# Designing an antibody Fv against a Rhodobacterales nuclease homologue

The target was a nuclease homologue from Rhodobacterales, possibly a single domain of a larger protein. Its binding site was a broad surface of loops, strands and helices, with exposed aromatic rings set among acidic and basic side chains.

Target sequence: MALALIAGQVDAETINLATVYVVDGDTIRMDGDSWRLVGLDTPETYEPGCDYELALGQAATARLRGLMASGRVVEVIRLPGRDRFDRGLARLFIGGEDIADILVREGLARPYEGGRRLGWCG

Starting Fv: VH: EVQLVESGGGLVQPGGSLKLSCAASGFTFSDYNINWVRQAPGKGLEWVARIRSKDRGGDTYYADSVKDRFTISRDDSKNTAYLQMNNLKTEDTAVYYCARQDLSSPEIEEYWGQGTLVTVSS VL: QTVVTQEPSLTVSPGGTVTLTCGSSTGAIAEGIEVNWVQQKPGQAPRGLIGSTFIRDSGTPARFSGSLLGGKAALTLSGVQPEDEAEYYCLLPDSSSRVFGGGTKLTVL

Predicted complex (target, then binder):
């Protein structure tokens, strides 16, 4: 993959929080579209496999909402392409730190780069 | 055009078995969870079972009322989900619907089949 | 286990506004709990209306809106049309299960 494409082609944008809706820990709605936050997989809240998955997914959703409401600068990078569910792809930054790194570090998400998703139920 | 078509319903005696099919078209079947939902005559909707998408390993889930008697399965090469119903009881009498839902994008459209009637009667 | 409670029936005049509610026996429905709404017209298969508590499915008329109200999920119809006469079910996750409410029969008179 050509790193030059990444370095030269995409700028972060400051976003107006009043126009963004957090669907769950890895999905937001913005500008009339759905956006998959890349780099992470959060537990499911819609059709979870167990109580633990549901609770952790709800915690991830609440944490993302809290981070966005924290008063720190919220920036988005919109990436080219769409996923298999016709969502846009994006990275979201709070105070300069990628949300994926924050949620993964806090145990609310796993790193994810495609392929089979690991389960949350033991 | 997304379509789900149920088949295999009919009249069966208590203690008997039936296998329902849900034939899908118009979408990438392996990417989606499939649920069975039933509706007894004159009653509301009752969730029965779910089978997850391929990237979630095809994990299965059941309502307590059918656990150990019903088995949901899928054959992604045939774009078909199945519900094997064993040891049927009169309270299993219902129209059985299959529905497509997606764990990763809860705002993606829900699609339902037209249903197949199962009657469990002496 | 979880019981999901809806009004058994409601009546509204054409052009009126009505709000259907959906309550859970486990407590208040908070923003992190995913609620779906499903419409079923007489003699027809169910149809999805609202996902993620607030989000209209494609093809759902703008007169339908989802919200949270006093610890319950709510479906509001503004400017009700005769074709909105149907049964409406809400649907909640409960562990790995999904639990439907008992349904609200909406009559448009």
């Amino acid at each position: 993959m050509a790193l030059a494409l990444i370095a030269g082609q995409v700028d972060a944008e400051t976003i107006n929080l009043a126009t963004v809706y957090v669907v769950d820990g890895d999905t937001i709605r913005m500008d009339g579209d759905s956006w998959r936050l890349v780099g992470l997989d959060t537990p499911e809240t819609y059709e979870p496999g167990c109580d633990y998955e549901l609770a952790l997914g709800q915690a991830a959703t609440a944490r993302l909402r809290g981070l966005m409401a924290s008063g720190r600068v919220v920036e988005v990078i919109r990436l080219p392409g769409r996923d298999r569910f016709d969502r846009g792809l994006a990275r979201l930054f709070i105070g300069g730190e990628d949300i994926a790194d924050i949620l993964v570090r806090e145990g609310l998400a796993r790193p994810y780069e495609g392929g089979r998703r690991l389960g949350w139920c033991g | 055009e997304v379509q789900l078509v149920e088949s295999g319903g009919g009249l069966v005696q208590p203690g008997g078995s039936l296998k329902l099919s849900c034939a899908a078209s118009g979408f990438t079947f392996s990417d989606y969870n499939i649920n069975w939902v039933r509706q007894a005559p004159g009653k509301g909707l009752e969730w029965v079972a779910r089978i997850r998408s391929k990237d979630r390993g095809g994990d299965t889930y059941y309502a307590d009322s059918v656990k150990d008697r019903f088995t949901i399965s899928r054959d992604d090469s045939k774009n078909t989900a199945y519900l094997q119903m064993n040891n049927l009881k009169t309270e299993d009498t219902a129209v059985y619907y299959c529905a497509r839902q997606d764990l990763s994008s809860p705002e993606i459209e829900e699609y339902w089949g037209q249903g197949t009637l199962v009657t469990v009667s002496s | 286990q979880t019981v999901v409670t809806q009004e058994p029936s409601l009546t509204v005049s054409p052009g009126g506004t009505v709000t259907l509610t959906c309550g859970s026996s486990t407590g208040a429905i908070a923003e992190g709990i995913e609620v779906n709404w499903v419409q079923q017209k007489p003699g027809q298969a169910p149809r999805g209306l609202i996902g993620s508590t607030f989000i209209r499915d494609s093809g759902t008329p703008a007169r339908f809106s989802g919200s949270l109200l006093g610890g319950k999920a709510a479906l509001t119809l503004s400017g009700v049309q005769p074709e909105d006469e149907a049964e409406y079910y809400c649907l909640l996750p409960d562990s790995s299960s999904r639990v439907f409410g008992g349904g609200t029969k909406l009559t448009v008179l």

All structures and outcomes described here were computed, and none was checked by experiment. Residues are numbered sequentially along each chain, not by an antibody convention. Binder residues are marked VH or VL, and unmarked residues belong to the target.

In the starting model, both antibody chains gathered around the target loop carrying Tyr46 and Glu47. VH also reached Arg84, Phe85 and Arg117, while VL touched Tyr21, Asp51 and Arg65. Each trial was compared with the parent sequence, meaning the best design up to that point.

## CDR-H2 and CDR-H3

Trial 1 introduced VH G57E, which was predicted to improve binding. The glycine in CDR-H2 had only grazed Arg116, whereas glutamate lay against it and formed a salt bridge. Neighbouring VH Arg56 also gained a hydrogen bond to the backbone of Leu118. Giving the target arginine an acidic partner probably accounted for the gain, and the replacement was carried forward.

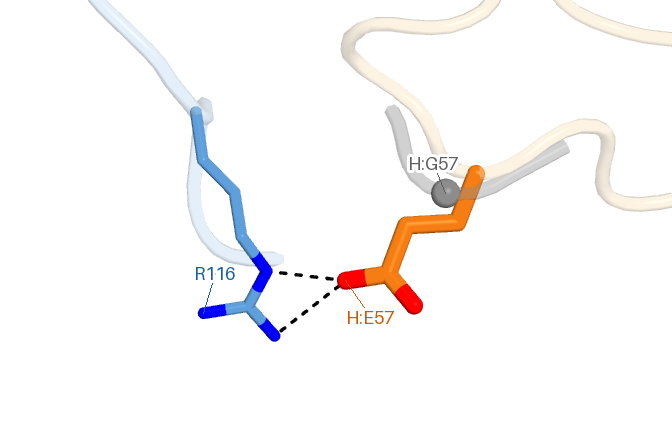
VH G57E beside target Arg116, with the old side chain in gray, the new one in orange and the target in blue. Each close-up shows one of several predicted models, with close polar atoms joined by dashes; the text counts only contacts that most of the models share.

In trial 2, VH P106N left predicted binding about the same. Asparagine preserved the backbone hydrogen bond from this CDR-H3 position to Arg29, and it both touched and hydrogen-bonded to Asp33. Polar groups must give up water to pair with each other, which may explain why the added contact brought no benefit. Proline was retained.

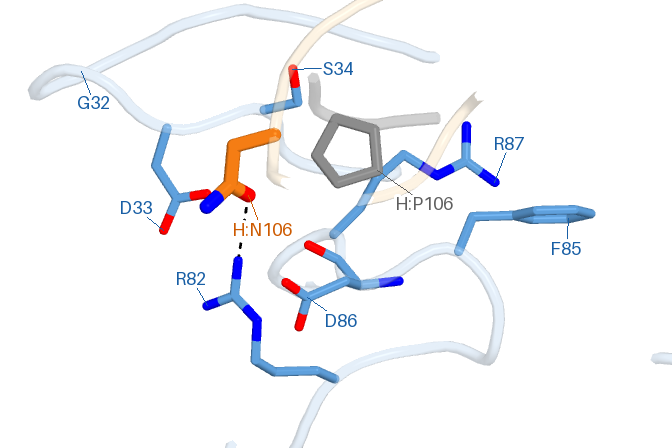
VH P106N among target Asp33, Ser34, Arg82, Phe85 and Asp86.

## Around Asp51, Glu53 and Phe85

VL S95Y, in trial 3, scored far below the parent sequence and was discarded. The CDR-L3 serine had hydrogen-bonded to the backbone and side chain of Asp51. With tyrosine, the complex could not be modelled reliably, so its contacts were unknown. A large ring plausibly did not fit where a small hydroxyl had approached the target closely.

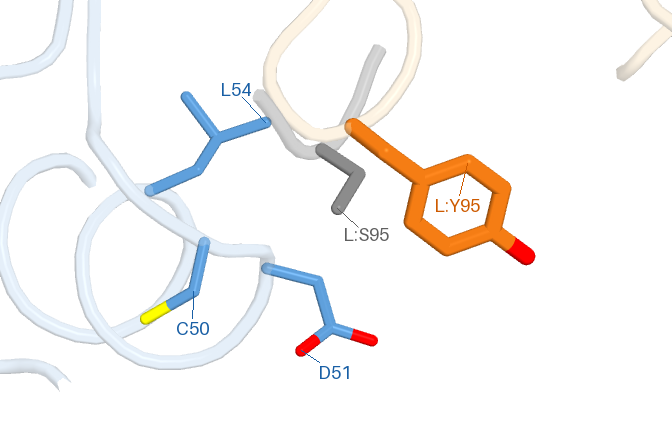
VL S95Y with target Cys50, Asp51 and Leu54.

Trial 4 tested VH D31R, which was predicted to weaken binding severely. The aspartate in CDR-H1 had formed a salt bridge with Arg84 and rested against both Arg84 and Phe85. The variant had no dependable binding arrangement and was dropped. Reversing the charge probably turned attraction to Arg84 into repulsion.

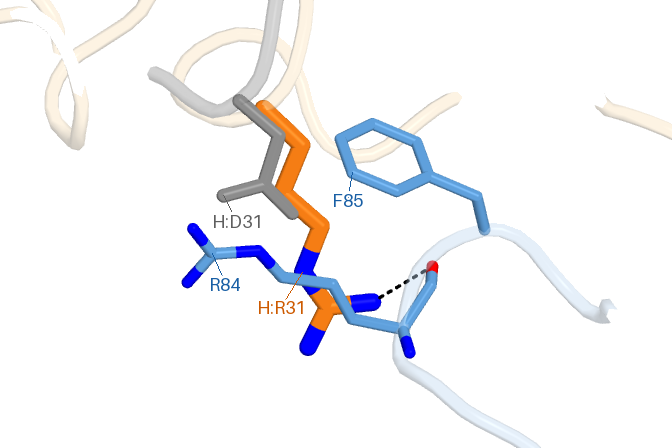
VH D31R next to target Arg84 and Phe85.

With VH R52H, trial 5 scored about level with the parent sequence. Histidine kept the hydrogen bond to the Glu47 backbone but lost the salt bridge to Glu53. VH Arg56 took over that bridge, giving up its links to Asp41, Glu44 and Leu118. This rearrangement may have compensated for the shorter, largely neutral side chain. The replacement was not adopted.

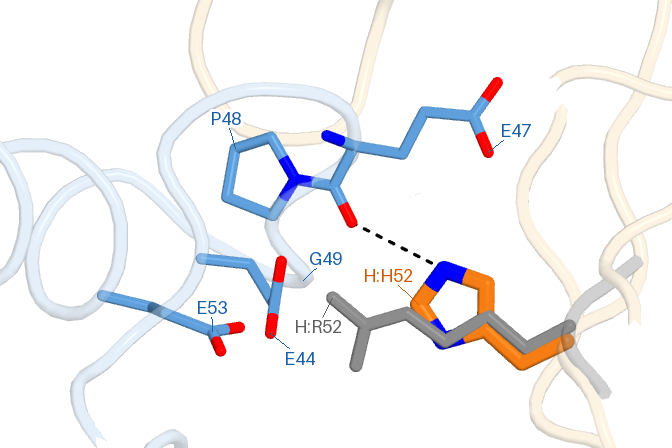
VH R52H near target Glu44, Glu47 and Glu53.

Trial 6 made VL S95N and was predicted to impair binding. Like serine, asparagine hydrogen-bonded to the backbone and side chain of Asp51, and it also packed against that residue. The contacts therefore did not explain the decline, although a tight space would fit both this result and the larger loss with tyrosine. Serine stayed.

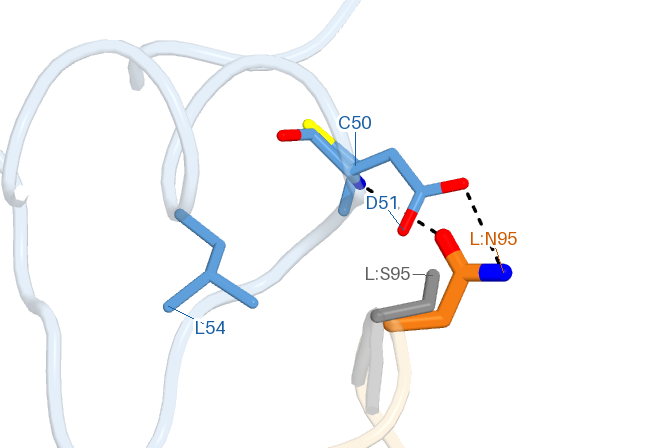
VL S95N with target Cys50, Asp51 and Leu54.

In trial 7, VH Y32P scored far below the parent sequence and was rejected. Tyrosine had lain against Phe85, but proline made no lasting contact with the target. VH Phe29 now touched Arg84 and Phe85, yet VH Asp31 lost Phe85, and more distant contacts from VH Arg52 to Glu47 and from VL Pro93 to Leu54 disappeared. Proline restricts the backbone, so it may have distorted CDR-H1 as well as removing an aromatic partner.

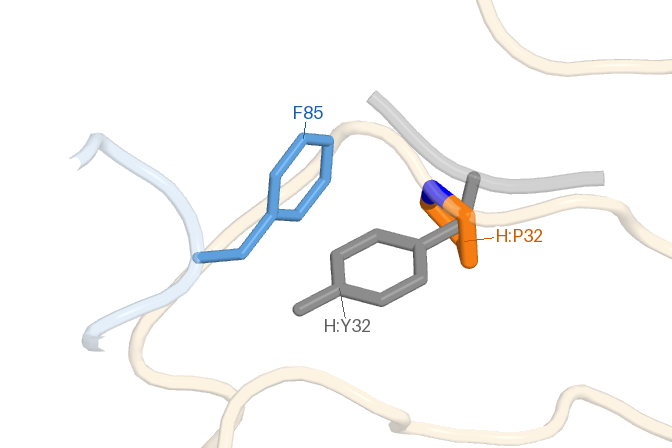
VH Y32P beside target Phe85.

## CDR-H3 and the acidic stretch around Glu47

Trial 8 introduced VH S104K, which was predicted to strengthen binding. Serine had touched Phe85; lysine packed against both Phe85 and Arg87, and its backbone hydrogen-bonded to Ser34. Adjacent VH Ser105 gained hydrogen bonds to Arg29 and the Phe85 backbone. The new positive charge sat near Arg87 and Arg117, but packing by the long side chain and a better-seated loop apparently outweighed the repulsion. This variant became the parent sequence.

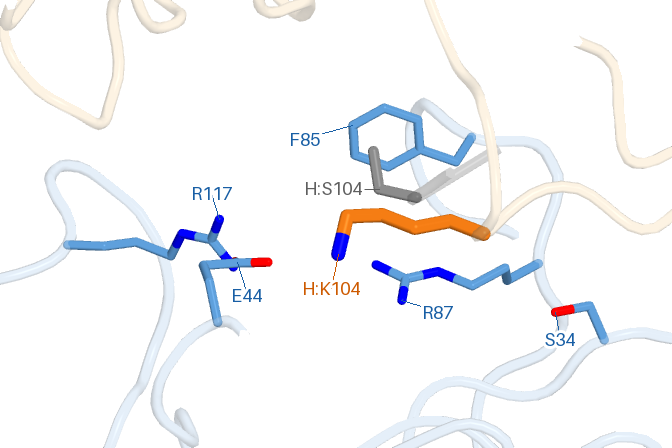
VH S104K among target Ser34, Glu44, Phe85, Arg87 and Arg117.

Trial 9 combined VH N33Y, VL E31D and VL S95Y, and predicted binding fell sharply. In the parent sequence, VH Asn33 had hydrogen-bonded to Glu47, VL Glu31 had touched Arg65, and VL Ser95 had engaged Asp51. No trustworthy model of the complex emerged, and the set was discarded. VL S95Y alone had caused a large loss, so the result said little about the other two replacements.

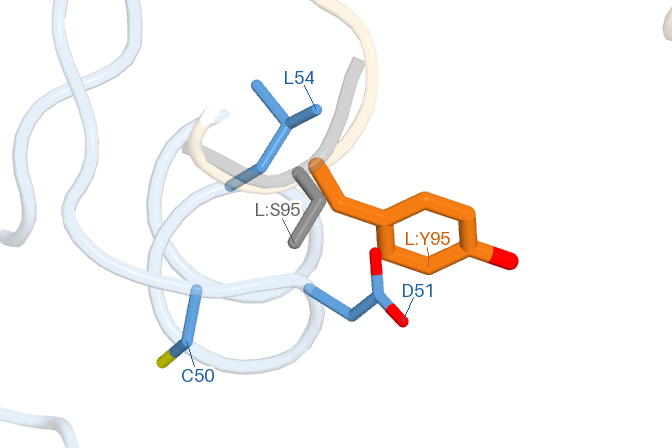
VL S95Y with target Cys50, Asp51 and Leu54, shown with the variant superimposed on the earlier design's pose.

VH P106R, in trial 10, was predicted to weaken binding and was not kept. Arginine retained the backbone hydrogen bond to Arg29 and formed a salt bridge with Asp33, but it approached Arg82 and lost proline's packing against Ser34 and Asp86. VH Lys104 and VH Ser105 also lost contacts with Phe85, and VH Arg50 its salt bridge to Glu47. Since asparagine had been tolerated here, arginine's size or charge seemed a likelier cause than the absence of proline.

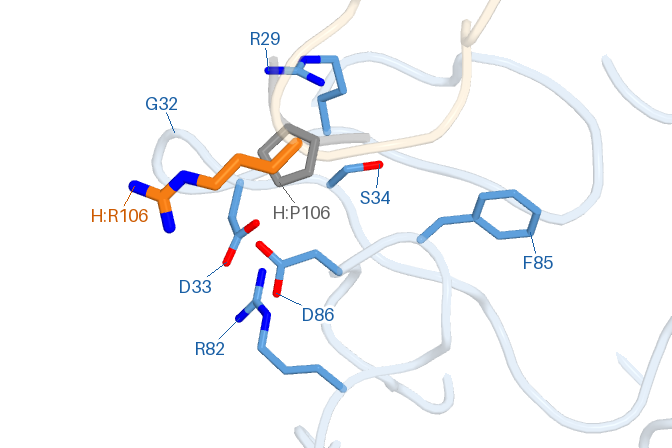
VH P106R among target Arg29, Asp33, Ser34, Arg82, Phe85 and Asp86.

Trial 11 repeated VH R52H, now alongside VH Lys104, and predicted binding was essentially unchanged. Histidine again held the Glu47 backbone while VH Arg56 took over Glu53 and released Asp41. Other changes seemed to balance: VH Arg50, for example, exchanged its Glu47 salt bridge for a hydrogen bond to the Pro48 backbone. The parent sequence stood.

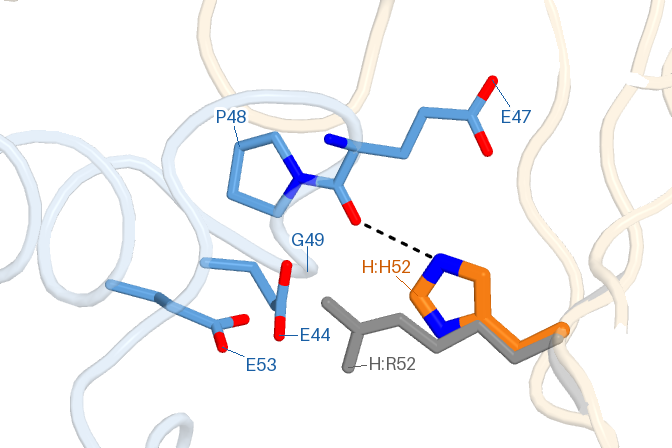
VH R52H with target Glu44, Glu47, Pro48 and Glu53.

## Tyr46, Val23 and their surroundings

Trial 12 brought together VH N33A, VH D55Y and VL E34Y, and scored far below the parent sequence. It removed the side chains that had hydrogen-bonded to Glu47, bridged Arg84 and Arg117, and hydrogen-bonded to Thr45, respectively. The variant could not be placed on the target with confidence and was set aside. Lost polar pairing was a plausible cause, but no single replacement could be blamed.

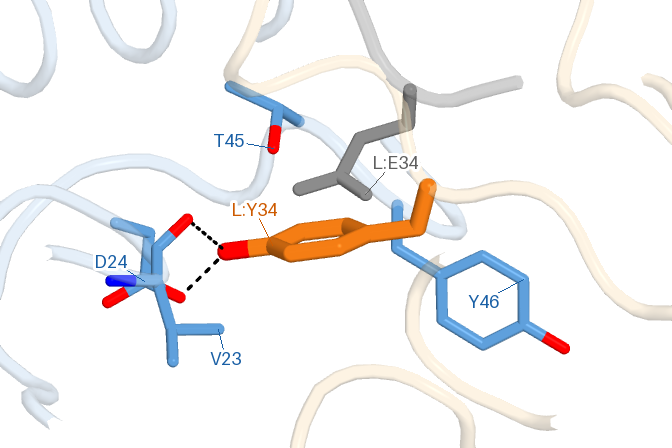
VL E34Y near target Val23, Asp24, Thr45 and Tyr46.

In trial 13, VH Q101V, VL E34Y and VL S52Y were together predicted to improve binding, and all were carried forward. VH Val101 packed against Tyr46, as glutamine had. VL Tyr34 gave up glutamate's hydrogen bond to Thr45 and contact with Tyr46, but lay against Val23 and Thr45 and hydrogen-bonded to Arg65 and the Val23 backbone. VL Tyr52 traded a backbone hydrogen bond to Tyr21 for contact with Val23, and VL Gly32 gained a hydrogen bond to Gln58.

Covering hydrophobic Val23 with aromatic rings may have helped, although the individual contributions were not separated. Because VL E34Y was accommodated here, the loss in trial 12 more likely involved the VH replacements or that particular combination.

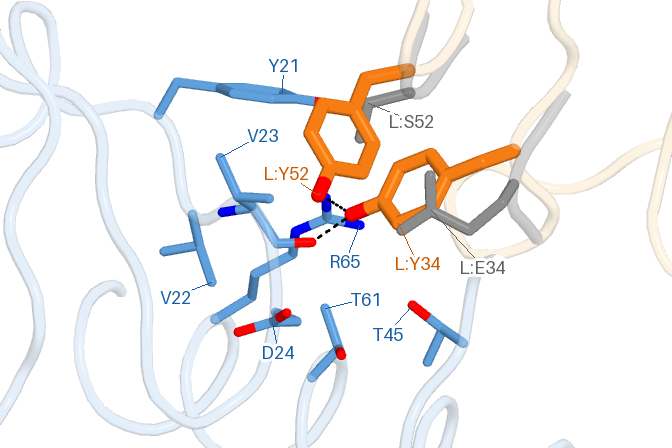
VL E34Y and VL S52Y with target Tyr21, Val23, Thr45 and Arg65.

Trial 14 applied VH V101F, VH P106N and VL S95G, a set predicted to impair binding. VH Phe101 kept the packing against Tyr46 and added a backbone hydrogen bond to it, while VH Asn106 gained hydrogen bonds to Asp33, Ser34 and Phe85. However, VH Lys104 lost Ser34 and Arg87, VH Ser105 lost Phe85, and VL Gly95 merely brushed the target where serine had hydrogen-bonded to Asp51. These losses may have outweighed the gains, but the replacements were not isolated in this background. None was kept.

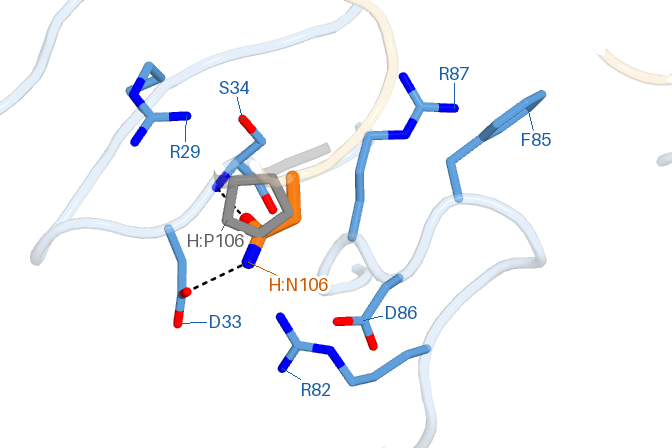
VH P106N among target Arg29, Asp33, Ser34, Phe85, Asp86 and Arg87.

## The whole interface

The best design came from trial 13 and carried VH G57E, VH Q101V, VH S104K, VL E34Y and VL S52Y. It scored far above the starting Fv, and its interface was predicted with confidence.

Final Fv: VH: EVQLVESGGGLVQPGGSLKLSCAASGFTFSDYNINWVRQAPGKGLEWVARIRSKDREGDTYYADSVKDRFTISRDDSKNTAYLQMNNLKTEDTAVYYCARVDLKSPEIEEYWGQGTLVTVSS VL: QTVVTQEPSLTVSPGGTVTLTCGSSTGAIAEGIYVNWVQQKPGQAPRGLIGYTFIRDSGTPARFSGSLLGGKAALTLSGVQPEDEAEYYCLLPDSSSRVFGGGTKLTVL

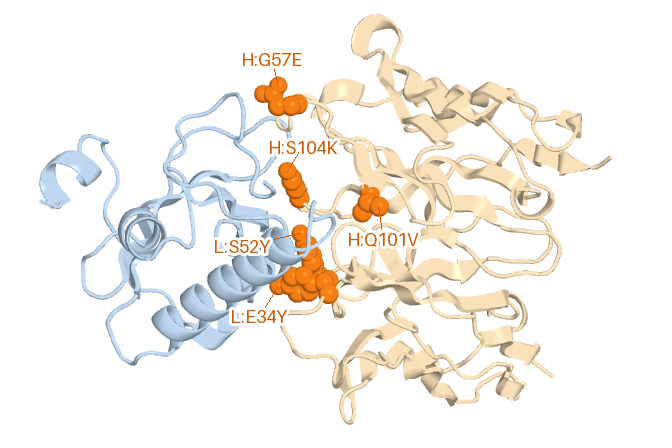
The final complex, with the target in pale blue, the binder in pale orange and side chains that differ from the start as orange spheres.

The predictions favored acidic side chains facing the target's arginines: VH Asp31 at Arg84, VH Asp55 at Arg84 and Arg117, and VH Glu57 at Arg116. Glu47 was held by the amides of VH Asn33 and VH Asn35 and the positive charge of VH Arg50, while Asp51 was best served by the small hydroxyl of VL Ser95. Exposed nonpolar groups were matched by rings or aliphatic chains: VH Tyr32 and VH Lys104 on Phe85, VH Val101 and VH Leu103 on Tyr46, and VL Tyr34 and VL Tyr52 on Val23. Several of these preferences rested on modelled contacts or grouped replacements rather than single tests.

The predictions disfavored a positive charge at VH 31, proline at VH 32, arginine at VH 106 and larger side chains at VL 95. Histidine at VH 52 and asparagine at VH 106 were tolerated singly but brought no gain. An added hydrogen bond or salt bridge did not by itself ensure better predicted binding, especially when neighbouring contacts were lost along the way.